Student: The target is a TetR/AcrR family transcriptional regulator C-terminal domain-containing protein from Paenibacillus: MDLVDSLIFEINQKLLPYTNELTGKAKEPQKFIKVLFEVIFQQRNIYKALQSAKFDHVILDCLNEMMLSTAHDKSDENVYRIYFKAGALYNVLLKWIQSDFAKSIDEMTKICLEVYHTPMSQE

The starting nanobody, numbered sequentially along its chain, is: QVQLVESGGGLVQPGGSLRLSCAASGFFVVYSDMYWVRQAPGKGPEWLSHMEAGSGTTKYTDSVKGRFTISRDNAKNTLYLQMNSLKPDDTAVYYCVARRLTQPNRLYWGQGTQVTVSS

Co-folded model of the target and the binder:
């Protein structure tokens, strides 16, 4: 457990500089989404092991906490919107891992951007 | 699995300084609301300082403002309290407290570290 936490922590440090792009006023999530897939791919053997060991929920927990911490809109309604977006990214990541990363990072980013631009809420 | 472990307490003379550390595991300090709380003998808990999740915006109670500085090292997942110009009235057990944004109604407390300011 402590080793898994350390590995997730180090990978999250790479995402931290881009969290404002995901949840900030600019609403330009492209770079965050691309870096997310890049980080997952770079550490793909670790993430495959997490999924096999059924510890992959720590990825979702981290996404929820990260996106909540950087959101400007703290309303209860927006909390649910953030959970929705985090859940969607997480589920797509799991499918991508299951496929043994069959689609390229650019393809995955494009797919997720289409979902992110679906009219839901402002971050 | 959430754990907070304080260290750095001890005995110090008035006017001295100490730096408290709070090592966190099971969550990320950068994404959480983090607090320092102290409890002096015969008194209720005093909430000294707050570091806001994400932004890192800080607030202090008047009794420590200008003397104490809350900070975090995200790479080490550690919260700090730099305490300067210590007074006998600062004698207390100091606690690190976390509030995770995914569980906003729950507080996680460390075991506390004793700070004693005495001649």
């Amino acid at each position: 457990m402590d080793l898994v936490d350390s590995l997730i922590f180090e990978i999250n440090q790479k995402l931290l500089p881009y969290t404002n792009e995901l949840t900030g006023k600019a609403k330009e999530p492209q770079k965050f989404i691309k870096v997310l897939f890049e980080v997952i791919f770079q550490q793909r053997n670790i993430y495959k092991a997490l999924q096999s060991a059924k510890f992959d929920h720590v990825i979702l927990d981290c996404l929820n906490e990260m996106m909540l911490s950087t959101a400007h809109d703290k309303s209860d309604e927006n909390v649910y919107r953030i959970y929705f977006k985090a859940g969607a990214l997480y589920n797509v990541l799991l499918k991508w891992i299951q496929s043994d990363f069959a689609k390229s990072i650019d393809e995955m980013t494009k797919i997720c951007l289409e979902v992110y631009h679906t009219p839901m809420s402002q971050e | 699995q959430v754990q907070l472990v304080e260290s750095g307490g001890g005995l110090v003379q008035p006017g001295g300084s100490l730096r408290l550390s709070c090592a966190a595991s099971g969550f990320f300090v950068v994404y959480s609301d983090m607090y320092w709380v102290r409890q002096a003998p015969g008194k209720g808990p005093e909430w000294l300082s707050h570091m806001e999740a994400g932004s890192g915006t800080t607030k202090y109670t008047d009794s420590v403002k200008g003397r104490f500085t809350i900070s975090r090292d995200n790479a080490k997942n550690t919260l700090y309290l730099q305490m300067n110009s210590l007074k006998p009235d600062d004698t207390a057990v100091y606690y690190c407290v976390a509030r995770r944004l995914t569980q906003p109604n729950r507080l996680y407390w460390g075991q506390g570290t004793q700070v004693t300011v005495s001649s």

Every structure and effect on binding here is a computed prediction, not a measurement.

The first mutant is G26D+F28Y, in the binder's CDR1. G26 has no steady contact, while F28 rests against target I8, F9, N12 and C62. Is it predicted to bind more tightly than the parent sequence?

Tutor: No, far less tightly, and it has no reliable pose. An aspartate near target D5 or a hydroxyl in a largely hydrophobic patch could be responsible.

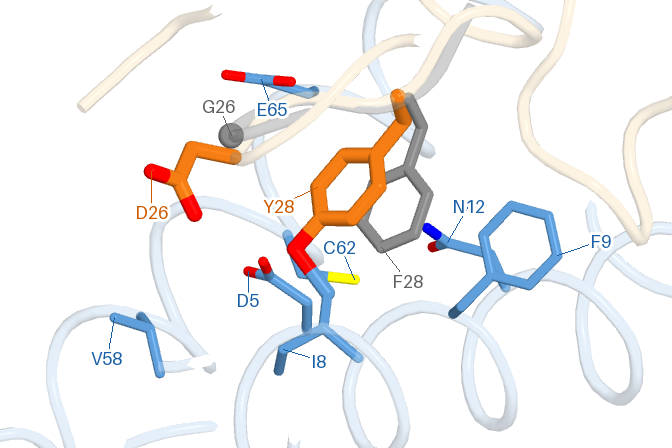
G26D+F28Y near target D5, I8, F9, N12 and C62, with old side chains gray, new ones orange and target residues blue. Dashes in these pictures mark polar contacts in a single prediction; a bond that most other predictions lack is treated as absent in the text.

Student: In CDR2, G54 grazes target S69. Would G54A be expected to lose grip?

Tutor: Yes, its predicted grip loosens, and its placement becomes uncertain. So faint a contact doesn't explain this, though the loop may depend on glycine's flexibility.

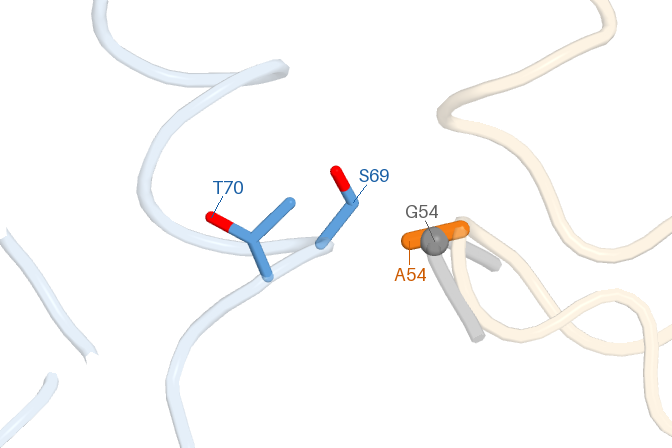
G54A beside target S69 and T70.

Student: In CDR3, T102 lies against target N64 and E65. Does T102L leave predicted binding unchanged?

Tutor: No, it goes down, with no convincing pose. These polar neighbors probably suit a small hydroxyl-bearing side chain better than leucine.

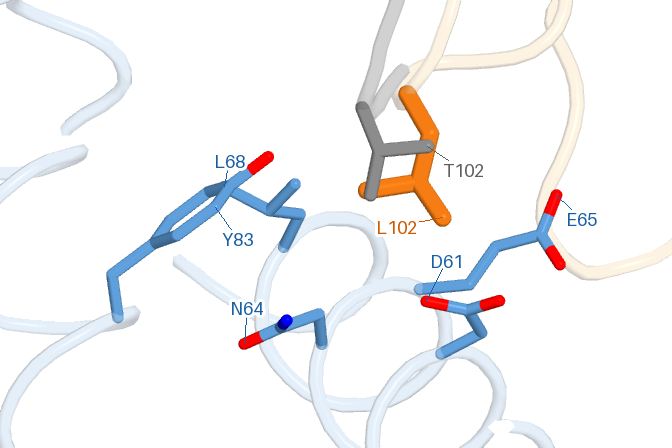
T102L among target N64, E65, L68 and Y83.

Student: Neither G26 nor D33 in CDR1 touches the target steadily. What's the computed outcome of G26Q+D33E?

Tutor: A large improvement, making this the parent sequence. Q26 hydrogen-bonds to target D2 and D5, adds a backbone bond to D5, and leans on V4. Binder F28 also reaches target I11, and framework N74 gains a backbone hydrogen bond with N12. E33 makes no steady contact, so glutamine's amide meeting the acids is the likelier cause, though neither substitution is tested alone.

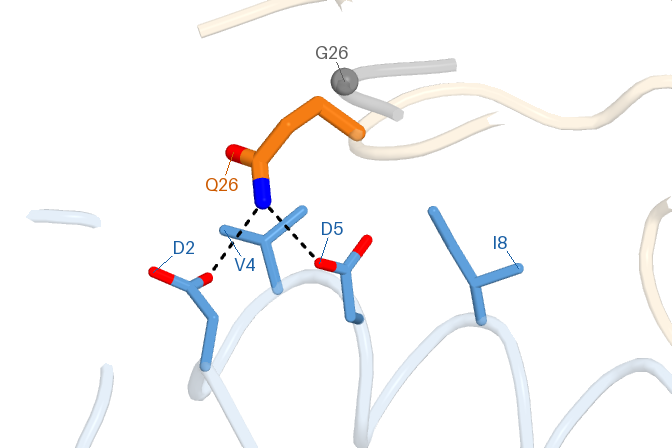
G26Q beside target D2, V4, D5 and I8.

Student: Next in CDR1 is Q26G+Y31W+S32A. Q26 holds target D2, V4 and D5, Y31 covers L16, E65, M66 and S69, and S32 has no steady partner. Do the predictions say to avoid it?

Tutor: Yes, modelled binding drops sharply, and no clear pose emerges. Glycine gives up Q26's side-chain bonds and tryptophan may be too bulky, but the three effects can't be separated.

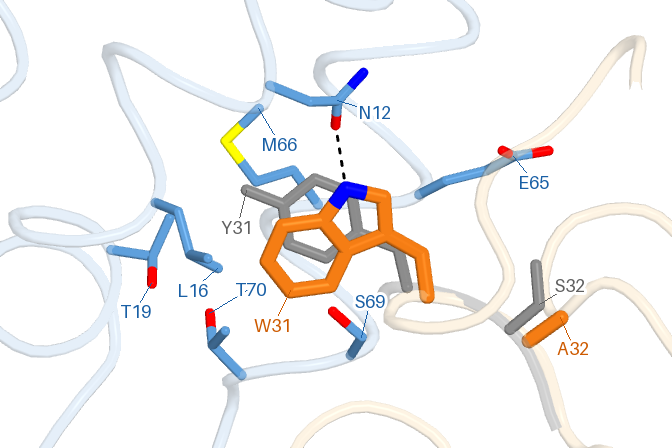
Y31W and S32A near target L16, E65, M66 and S69.

Student: Binder F28 now touches target I8, I11, N12 and C62, and Y31 sits on L16, E65, M66 and S69. What does F28Y+Y31H do to the predicted strength of the complex?

Tutor: It weakens it greatly, leaving the pose unresolved. Both substitutions add polarity against partly hydrophobic surfaces, which may be the cost.

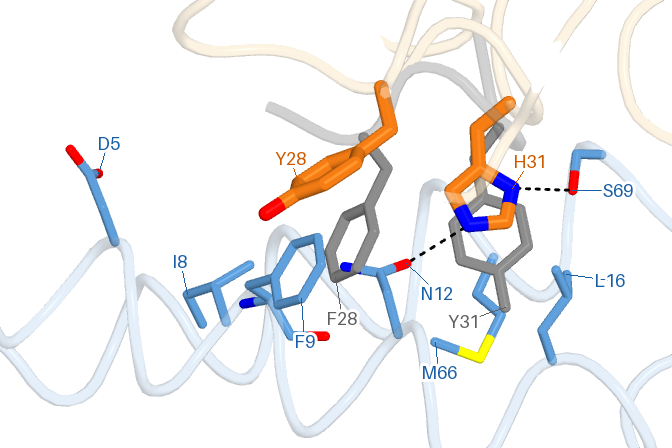
F28Y+Y31H near target I8, N12, L16, M66 and S69.

Student: Binder F27 brushes target I8, G54 brushes S69, and T102 contacts N64 and now hydrogen-bonds to E65. Is F27L+G54Y+T102V predicted to bind more tightly than the parent sequence?

Tutor: No, much less tightly, without a dependable pose. Valine resembles threonine in shape but lacks the hydroxyl to bond with E65. Replacing G54 is also suspect, given the alanine result.

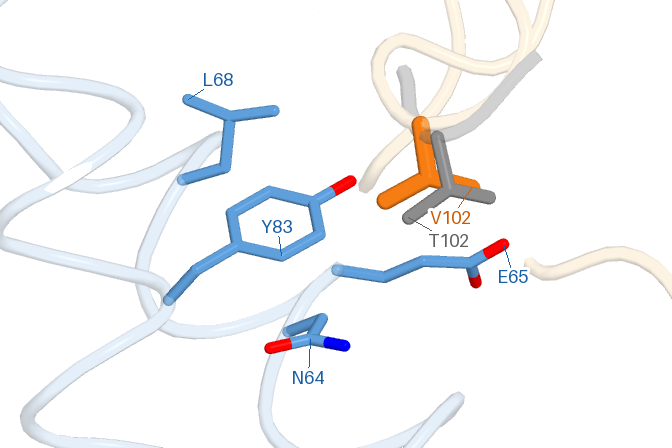
T102V beside target N64, E65, L68 and Y83.

Student: Take F27L+Y31R, with F27 just reaching target I8 and Y31 against L16, E65, M66 and S69. Would it be expected to lose grip?

Tutor: Yes, its predicted grip loosens greatly, and its position is unsettled. Arginine may be a poor match for L16 and M66 despite nearby E65, though F27L could contribute.

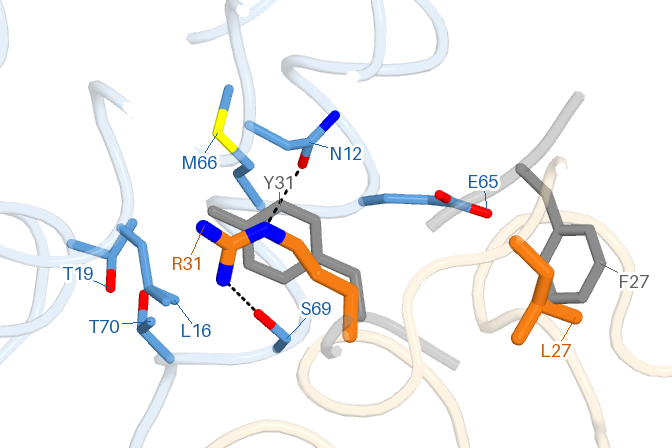
F27L+Y31R with target L16, E65, M66 and S69.

Student: Q103 in CDR3 has no steady contact. Does Q103R leave computed binding unchanged?

Tutor: No, it goes up, and this becomes the parent sequence. R103 forms a salt bridge with target D61, so the gain probably comes from bringing a positive charge to an acidic patch.

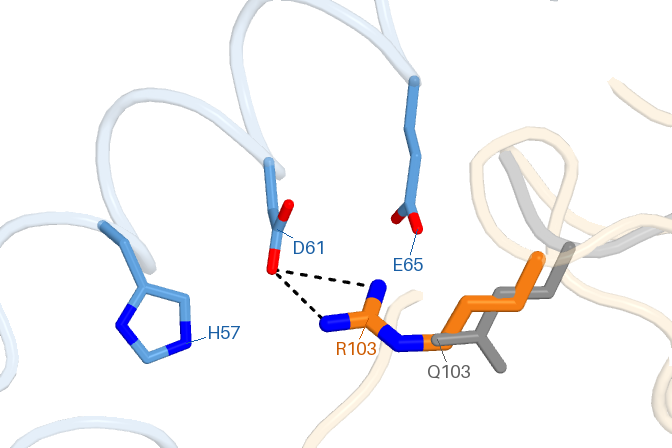
Q103R near target H57, D61 and E65.

Student: L101, also in CDR3, nestles against target L68 and S69. What's the predicted outcome of L101Q?

Tutor: A large reduction. Q101 still touches L68 but loses S69. A polar amide is probably a poor replacement in a leucine-to-leucine contact.

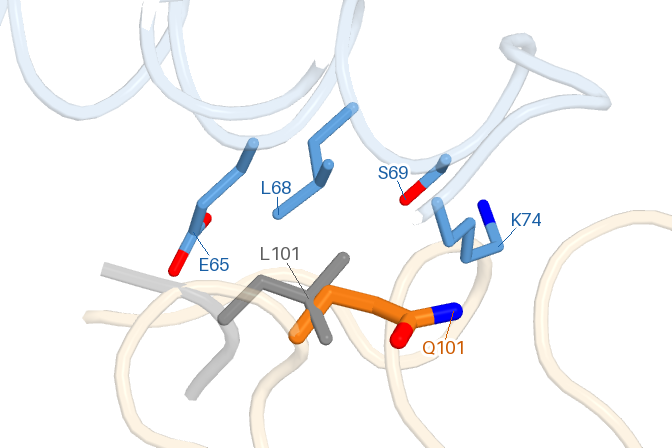
L101Q beside target E65, L68 and S69.

Student: Binder F28 fits against target I8, I11, N12 and C62. Going by the predictions, should F28L be avoided?

Tutor: Yes, computed binding falls steeply. L28 keeps I8 and N12 but loses I11 and C62, suggesting that hydrophobicity alone isn't enough here.

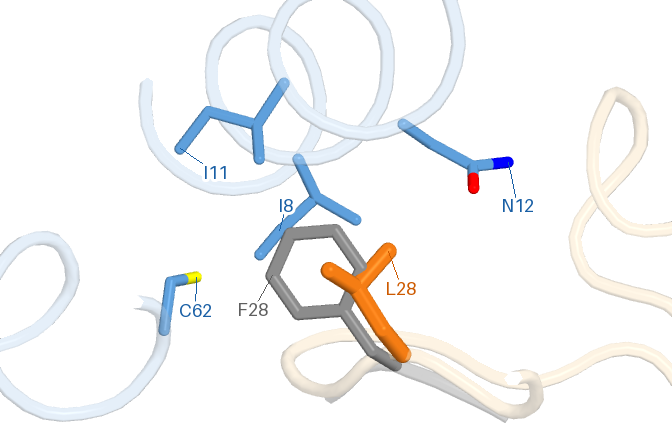
F28L among target I8, I11, N12 and C62.

Student: Now F28I+Y31F+S55D. F28 has those same partners, Y31 meets target L16, E65, M66 and S69, and S55 in CDR2 skims S69. What does this do to the modelled strength of the complex?

Tutor: It strengthens it, giving a new parent sequence. I28 touches I8, I11 and C62, while F31 keeps tyrosine's partners and adds I11. Framework N77 gains a hydrogen bond to target N12, and D55 has no steady contact. Isoleucine branches closer to the backbone than leucine and may fit better, while shedding tyrosine's hydroxyl may let the ring settle deeper. No single substitution can take the credit.

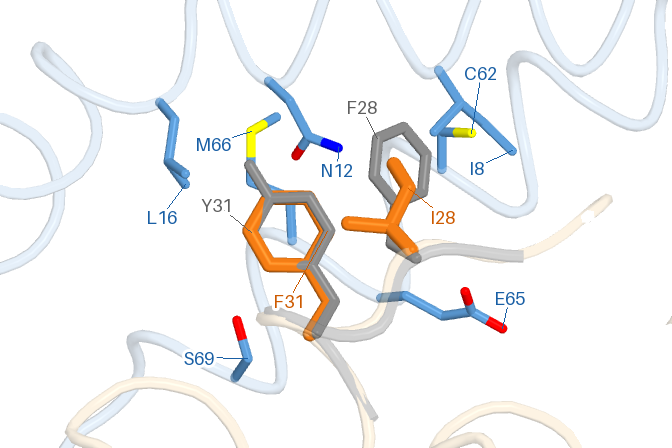
F28I+Y31F against target I8, L16, C62, E65, M66 and S69.

Student: Binder I28 contacts target I8, I11 and C62, while G54 only grazes S69. Is I28A+G54R predicted to bind more tightly than the parent sequence?

Tutor: No, far less tightly. R54 hydrogen-bonds to target T19 and N20 and touches S69 and T70, but A28 hardly reaches I8, N12 and E65. A Q26 bond to D5, F31's contact with I11 and N74's bond to N12 also disappear. The new contacts apparently can't offset a loosened CDR1, which either substitution might cause.

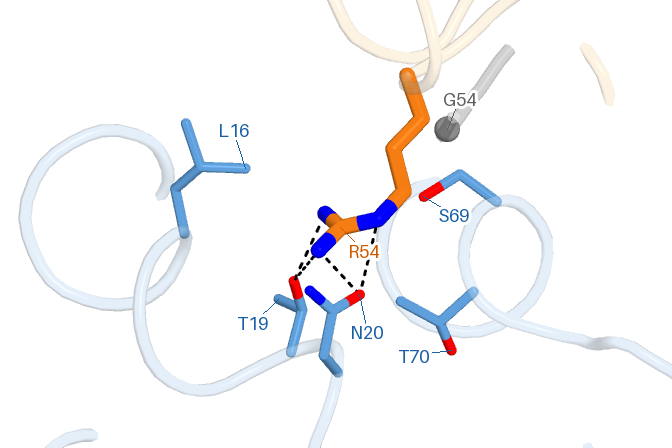
G54R near target T19, N20, S69 and T70.

Student: In CDR2, A53 brushes target S69. Binder R100 forms salt bridges with D61 and E65, and T102 touches N64 and bonds to E65. Would A53H+R100K+T102K be expected to lose grip?

Tutor: Yes, its predicted grip is much looser, with no trustworthy pose. Extra positive charge isn't sufficient. Lysine may not span both acids as arginine does, though either other substitution could be to blame.

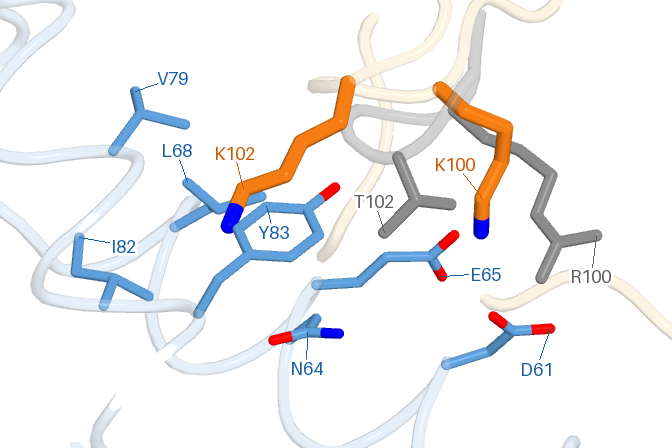
R100K and T102K laid onto the parent's pose near target D61, N64 and E65.

Student: Binder Q26 bonds to target D2 and D5, and R100 pairs with D61 and E65. Does Q26F+R100D leave computed binding unchanged?

Tutor: No, it goes far down, and the pose is uncertain. Phenylalanine can't supply glutamine's side-chain hydrogen bonds, and aspartate would probably repel the acids that R100 attracts.

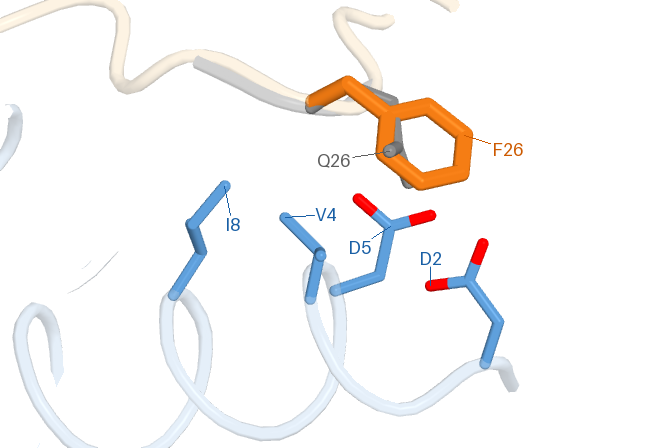
Q26F laid onto the parent's pose beside target D2, V4, D5 and I8.

Student: Which design comes out best overall?

Tutor: The one carrying G26Q+F28I+Y31F+D33E+S55D+Q103R, which has a confidently modelled interface and is predicted to bind far better than the start: QVQLVESGGGLVQPGGSLRLSCAASQFIVVFSEMYWVRQAPGKGPEWLSHMEAGDGTTKYTDSVKGRFTISRDNAKNTLYLQMNSLKPDDTAVYYCVARRLTRPNRLYWGQGTQVTVSS

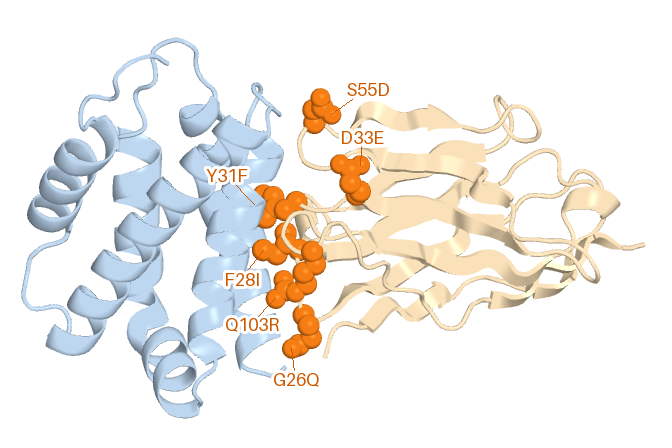
The final complex, with the target pale blue, the binder pale orange and side chains that differ from the start as orange spheres.

Student: What does this target want from a binder?

Tutor: The predictions favor hydrophobic packing flanked by polar contacts. In CDR1, isoleucine or phenylalanine at 28 covers target I8, I11 and C62, phenylalanine at 31 reaches I11, L16 and M66, and V30 rests on L16. Glutamine at 26 bonds with target D2 and D5, while framework N74 and N77 hold N12. In CDR3, arginines at 100 and 103 both pair with target D61 and E65, leucine at 101 meets L68, and threonine at 102 bonds with E65.

They disfavor F28L, L101Q, T102L and G54A, each tested alone. With less certainty, since these appear only in combinations, they also argue against tyrosine or alanine at 28, bulkier or more polar residues at 31, and giving up Q26 or R100.